Mutating a Helical Minibinder Against the ADP-Ribose Pyrophosphatase YjhB

A phenylalanine sits on a strand of YjhB, a NUDIX-family enzyme from Alphaproteobacteria, amid a patch of other nonpolar side chains. A 72-residue minibinder lays two helices across this patch and reaches toward the target's N-terminal helix. All structures and binding effects described here come from computation, not experiment.

Target sequence: MAGFADSHLGRLRAVVGSRMLLVPGARLVIEDPATGRILLQERSDFALWGLPGGSAEEGEGLEQVAIREALEETGLAVADLEPFGFGCDPAYETITFPNGDRCQFFVMMFRTRSFTEVPVLDSQGESLRLDWFAPDDLPAMLPNMARSVEAYRRFLATGAFQMI

Starting binder: RRRRRSLIIAAMIAILAAMQEEFVRAYKRLKKALEGGDDGDEAVEHFYREFVRLNRRLIQNEQELIEANEQQ

In silico complex, binder last:
């Protein structure tokens, strides 16, 4: 928890208390073009699977957020990101933390099929495992992350930008 | 006393809330544009540029609020 208190969000919480915060960020579907499988990570803080991603930092565009988070969380250098959807539904993107703090995430969702290196588990301990899954055969997912993968499946089928 | 600083921080929090409402309105504009059956690619590109701009401003405002509070 010492790391959270020093983070941007933790320092903001010291000022605003538990009020609802709207948090912009990015989420990334990394697809292996050879197999159609997508890279997921098992989160250490929830013990459920999710997509690489996170909140924007100062000076970043949302594509840069996704690139930075992919490198930090998976070791992959990604390129050629395509936005395929956006999610902010409070039913699924509002997180109430154990201490009562609330965030609603406003997330641009990207996909890429262009990456280098091999996936490497983050040495900072944010993820327990990394692995590739078929989009229609997912492990136990965080609900908001599952919705993003379902949106990706609809994007693949329709070519239409997804609103969730 | 330091009541002036408390009022300044309260005013900065109100500005933060107003900026957060800009995100909600940008989202609603995109949703309405897509429901209207117009060109989705153009509406999405406009939203993306707006969202990036709003995000940068929001983060800077949050940092200023953090700094103002930490100077106490």
């Amino acid at each position: 928890m010492a790391g959270f208190a020093d983070s941007h969000l933790g320092r903001l919480r010291a000022v605003v208390g538990s009020r609802m915060l709207l948090v912009p960020g990015a989420r990334l579907v990394i697809e292996d073009p050879a197999t159609g499988r997508i890279l997921l990570q098992e989160r250490s803080d929830f013990a459920l699977w999710g997509l690489p991603g996170g909140s924007a930092e100062e000076g970043e565009g949302l594509e840069q957020v996704a690139i930075r988070e992919a490198l930090e969380e998976t070791g992959l250098a990604v390129a050629d990101l395509e936005p395929f959807g956006f999610g902010c539904d409070p039913a699924y993107e509002t997180i109430t933390f154990p201490n009562g703090d609330r965030c609603q995430f406003f997330v641009m969702m990207f996909r890429t099929r262009s990456f280098t290196e091999v996936p490497v588990l983050d040495s900072q301990g944010e993820s327990l495992r990394l692995d590739w899954f078929a989009p229609d055969d997912l492990p136990a997912m965080l609900p908001n992350m599952a919705r993003s993968v379902e949106a990706y499946r609809r994007f693949l089928a329709t070519g239409a930008f997804q609103m969730i | 006393r330091r009541r002036r600083r408390s009022l300044i921080i309260a005013a900065m929090i109100a500005i933060l809330a107003a900026m957060q409402e800009e995100f909600v309105r940008a989202y609603k504009r995109l949703k309405k544009a897509l429901e209207g059956g117009d060109d989705g690619d153009e509406a999405v590109e406009h939203f993306y540029r707006e969202f990036v701009r709003l995000n940068r401003r929001l983060i800077q405002n949050e940092q200023e609020l953090i700094e103002a509070n930490e100077q106490q």

Each mutant alters the binder and is compared with the incumbent, the best design so far.

The first mutant combines Phe47 to Val with Glu62 to Phe, and is expected to be a much weaker binder. In the incumbent, Phe47 rests on the target's Phe86 and Met108, while Glu62 hydrogen-bonds to its His8. Valine has less reach and phenylalanine cannot make that bond, but the mutant has no reliable pose to show which matters.

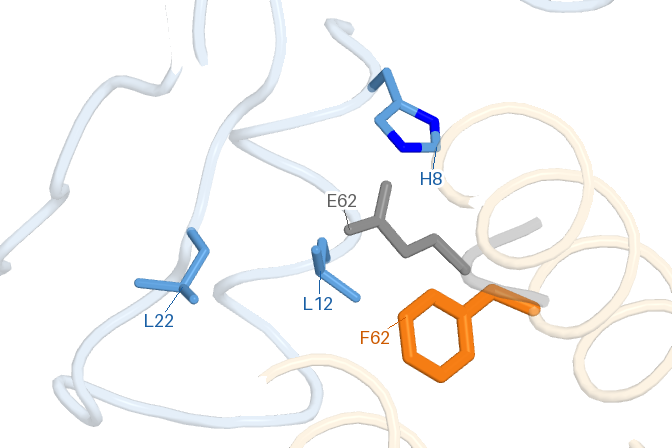
Glu62 to Phe, overlaid on the incumbent's pose, with the old side chain gray, the new one orange and target residues His8, Leu12 and Leu22 blue. The close-ups each come from a single predicted structure, whose polar contacts are dashed; the description keeps to bonds found in a majority of the models.

Phe23 to Thr with Arg56 to Glu is expected to hurt. Phe23 covers the target's Pro24 and Phe106, a surface probably ill suited to a small polar residue. Glu56 could also be repelled by the target's nearby Glu60. The mutant's placement is uncertain.

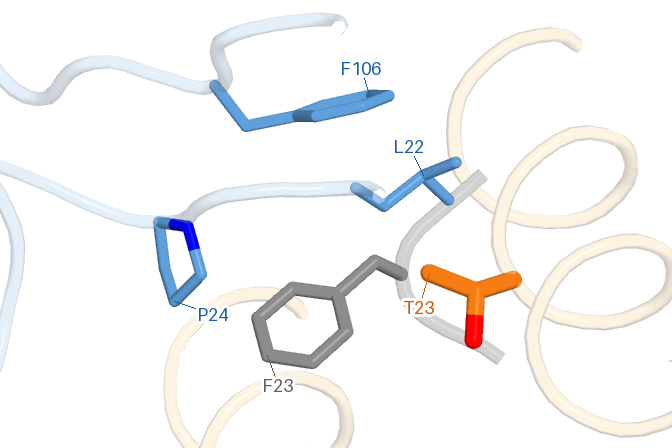
Phe23 to Thr beside target Leu22, Pro24 and Phe106.

Pairing Phe23 to Leu with Arg56 to Pro is expected to reduce affinity. Leucine stays nonpolar but lacks the flat ring, and proline tends to break a helix. Either could explain why no dependable pose emerges.

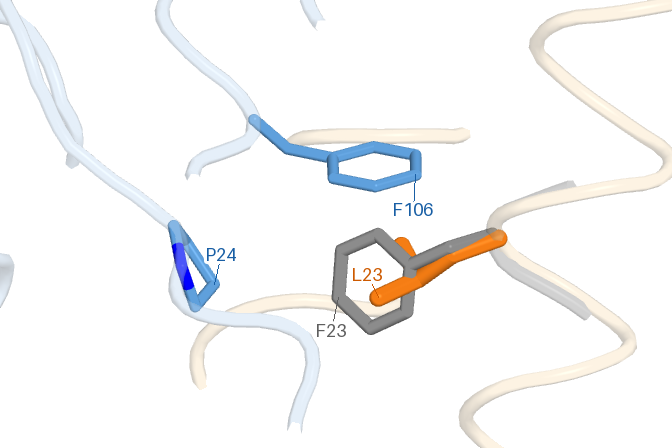
Phe23 to Leu beside target Pro24 and Phe106.

Gln63 to Val is expected to make little difference. Both side chains lie against the target's Glu58, suggesting that this contact does not need an amide. Small shifts elsewhere bring no net gain, and the incumbent stays.

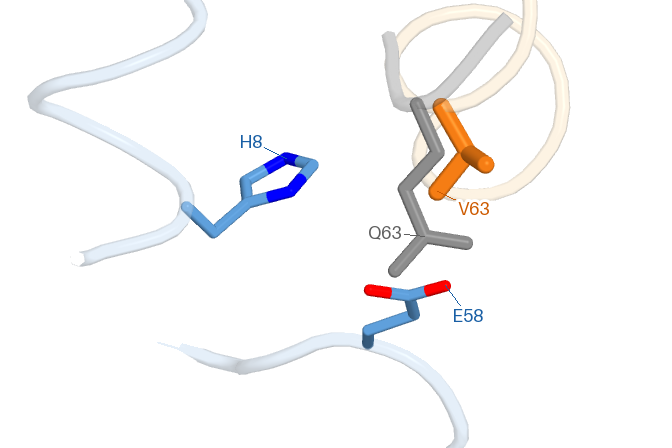
Gln63 to Val with target His8 and Glu58.

With Phe47 to His and Arg56 to Leu, a weaker binder is expected. Arg56 only grazes the target, whereas histidine brings polar atoms to the greasy surface of target Phe86 and Met108. That makes position 47 the likelier cause, although the pose is unresolved.

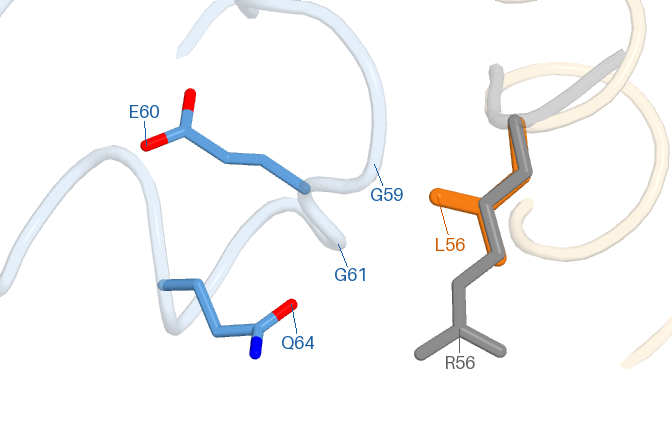
Arg56 to Leu near target Gly59, Glu60, Gly61 and Gln64.

Tyr27 to Thr together with Arg56 to Ile is expected to enhance affinity greatly. Tyr27 contacts the target's Phe86, Cys88 and Met163; threonine keeps Phe86 and Cys88 and trades Met163 for Phe106. Ile56 merely brushes target Glu60. Elsewhere, binder Gln20 gains a hydrogen bond to the backbone of target Leu22, and binder Tyr48 reaches target Pro83. A smaller residue at 27 may let the helices settle better, but the two effects cannot be separated. This mutant becomes the incumbent.

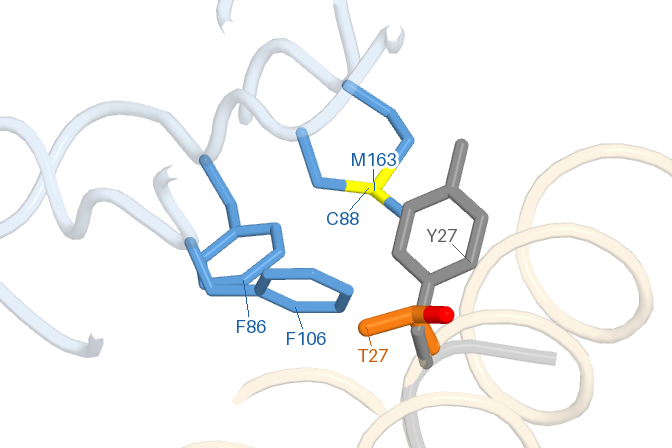
Tyr27 to Thr among target Phe86, Cys88, Phe106 and Met163.

Ile59 to Met plus Glu62 to Tyr is expected to hurt badly. Met59 exchanges the target's Glu58 for Pro24. Tyr62 gives up the bond to target His8 and bonds instead to the backbone of target Leu22, which binder Gln20 releases. The new bond seems to come at the cost of better ones.

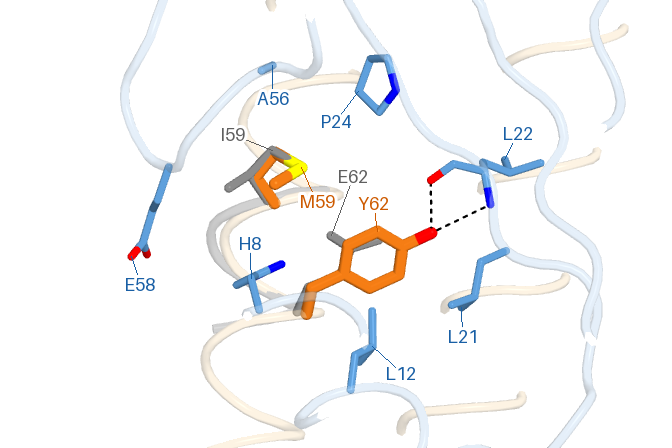
Ile59 to Met and Glu62 to Tyr with target His8, Leu12, Leu21, Leu22, Pro24, Ala56 and Glu58.

Combining Phe23 to Leu with Leu30 to Glu is expected to reduce affinity sharply. The ring over target Pro24 and Phe106 is removed, and a charge replaces the leucine against target Met163. Both plausibly spoil nonpolar packing, though there is no trustworthy pose to inspect.

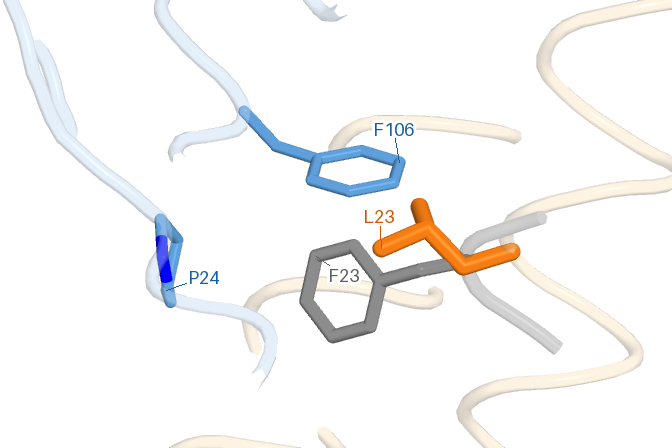
Phe23 to Leu, overlaid on the incumbent's pose, beside target Pro24 and Phe106.

A far weaker binder is expected from Val44 to Phe with Tyr48 to Ile. Val44 already touches the target's Phe161, so a ring may crowd it. Isoleucine probably cannot span target Pro83, Met108 and Phe110 as tyrosine does. The model cannot place this mutant with confidence.

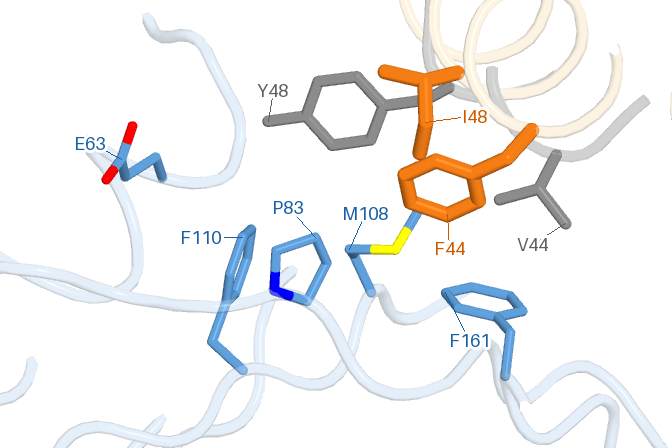
Tyr48 to Ile and Val44 to Phe with target Glu63, Pro83, Met108, Phe110 and Phe161.

Leu65 to Tyr, on its own, is expected to hurt considerably. Leucine fits against Val15 in the target's N-terminal helix, which tyrosine hardly touches. Binder Gln20 also loses its backbone bond, suggesting that the bulkier residue shifts the binder. A larger side chain need not make more contact.

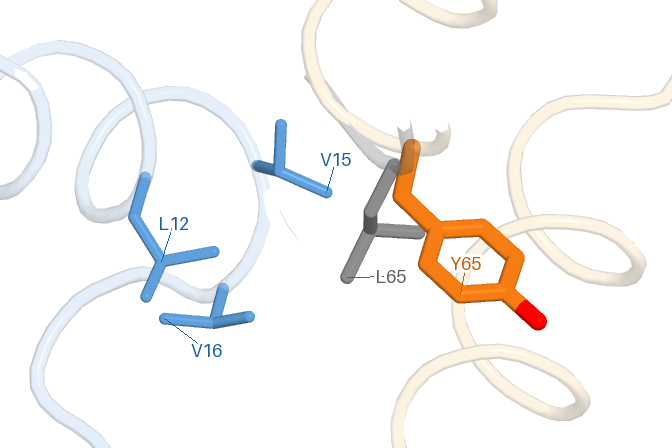
Leu65 to Tyr facing target Leu12, Val15 and Val16.

Leu30 to Met and Leu34 to Ile are together expected to reduce affinity. Ile34 now packs against the target's Met163, but Met30 loses steady contact with the target. Binder Asn55 also loses its bond to the backbone of target Glu60. The losses apparently outweigh the gains.

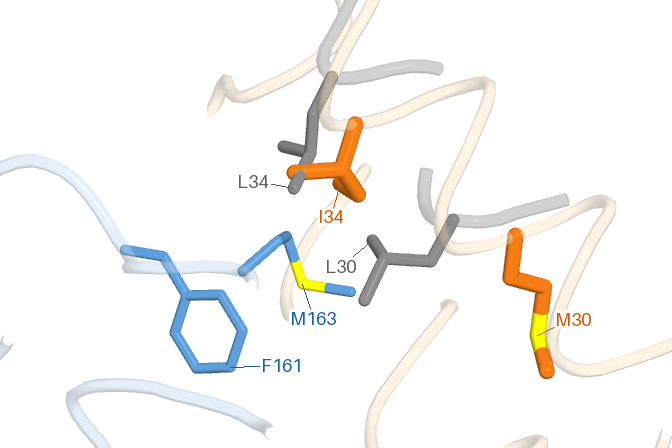
Leu30 to Met and Leu34 to Ile near target Phe161 and Met163.

The mutant carrying Ala17 to Leu and Gln20 to Lys is expected to be a weaker binder. Leu17 only skims the target's Arg19 and Met20. Lys20 bonds to target Gln104 instead of the Leu22 backbone, and binder Phe23 slips off target Pro24. Glutamine can both donate and accept hydrogen bonds, which may suit a strand edge better.

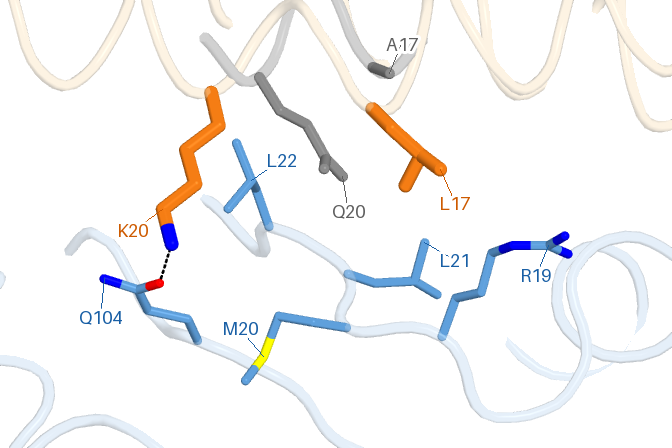
Gln20 to Lys and Ala17 to Leu with target Arg19, Met20, Leu21, Leu22 and Gln104.

Phe51 to Met is expected to help. The ring touches the target's Pro24, Leu62, Phe86 and Phe106, whereas methionine keeps Phe86 and picks up Met108. Meanwhile, binder Lys31 reaches target Met163, and binder Phe47 reaches target Phe161. The flexible chain may allow its neighbours a better fit. This mutant is the new incumbent.

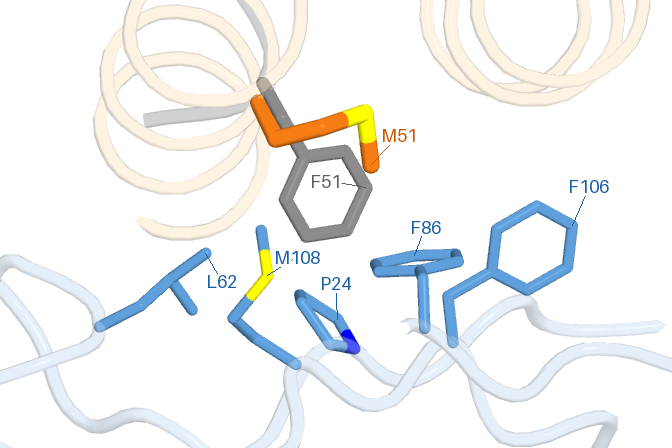
Phe51 to Met among target Pro24, Leu62, Phe86, Phe106 and Met108.

Leu30 to Phe with Ile59 to Arg is expected to leave affinity about the same. Phe30 keeps leucine's partners, target Phe161 and Met163. Arg59 hydrogen-bonds to the backbone of target Ala56 but loses packing on Glu58, and binder Phe47 leaves target Met108. These changes may cancel, and neither mutation is kept.

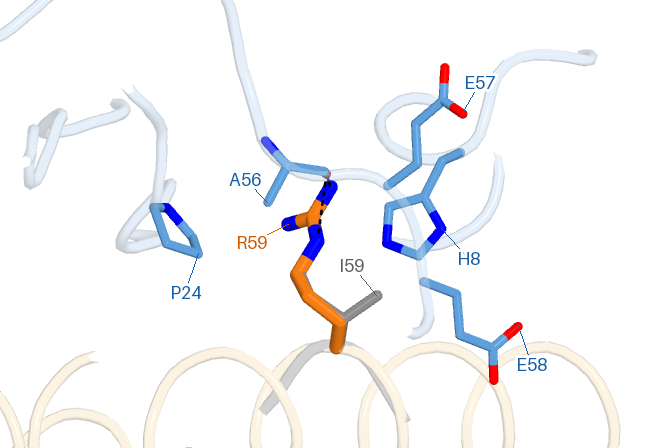
Ile59 to Arg with target His8, Pro24, Ala56, Glu57 and Glu58.

Asn55 to Thr with Ile59 to Arg is expected to enhance affinity. Threonine drops asparagine's bond to the backbone of target Glu60 but still packs on target Pro24 and Leu62. Arg59 again bonds to target Ala56, in an acidic loop that should suit its charge. Binder Phe23 and Val24 gain contact with target Leu22 and Phe106, respectively. Neither mutation is tested alone, and both pass into the new incumbent.

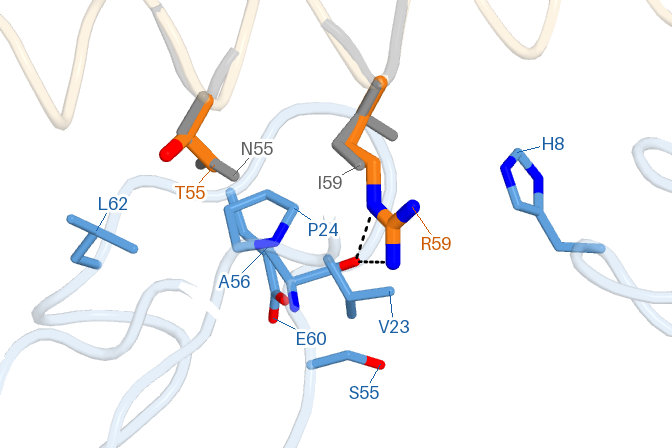
Ile59 to Arg and Asn55 to Thr with target His8, Val23, Pro24, Ser55, Ala56, Glu60 and Leu62.

Val44 to Trp with Phe47 to Arg is expected to hurt. Tryptophan retains the target's Phe161 and adds Pro83, but arginine makes no lasting contact where phenylalanine covered Phe86, Met108 and Phe161. This nonpolar patch probably offers a charge nothing to pair with.

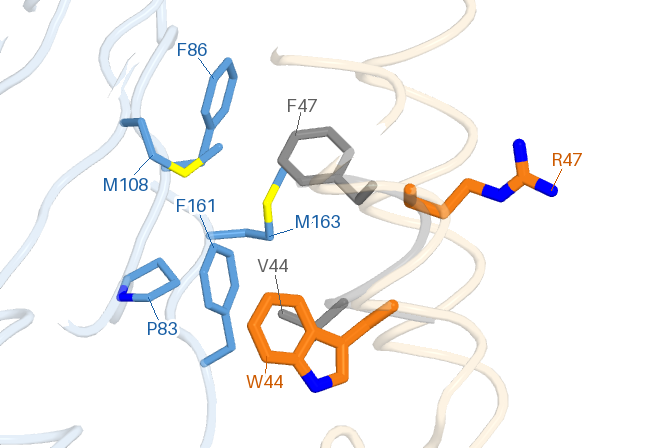
Phe47 to Arg and Val44 to Trp with target Pro83, Phe86, Met108, Phe161 and Met163.

The best design overall carries Tyr27 to Thr, Phe51 to Met, Asn55 to Thr, Arg56 to Ile and Ile59 to Arg. It is expected to be a much stronger binder than the starting design, and its interface is modelled with confidence.

Final binder: RRRRRSLIIAAMIAILAAMQEEFVRATKRLKKALEGGDDGDEAVEHFYREMVRLTIRLRQNEQELIEANEQQ

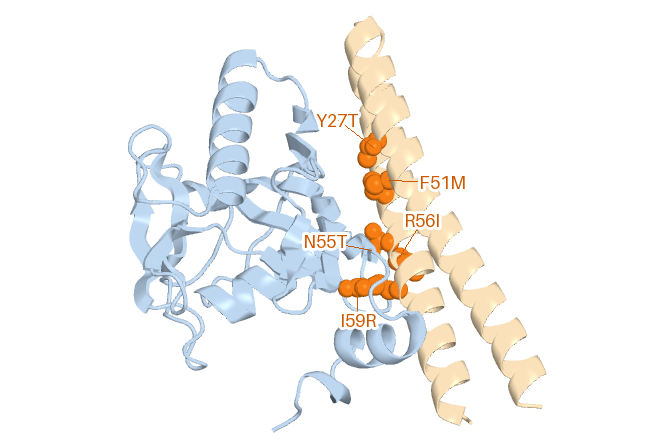
The final complex, with the target pale blue, the binder pale orange and the mutated side chains as orange spheres.

The predictions favor a nonpolar core over the target's Pro24, Phe86, Phe106 and Met108, with aromatic residues at binder positions 23, 47 and 48, compact threonine at 27 and flexible methionine at 51. At the margins they favor Val44 against target Phe161, leucine or perhaps phenylalanine at 30 against target Met163, and Leu65 against target Val15. The preferred polar contacts join binder Gln20 to the backbone of target Leu22, binder Glu62 to target His8, and binder Arg59, accompanied by Thr55, to the backbone of target Ala56.

They disfavor tyrosine at 65 and, with less certainty because these mutations come in pairs, replacing the rings at 23, 47 or 48, putting charge at 30 or 47, lysine at 20, and large aromatic residues at 44 or 62.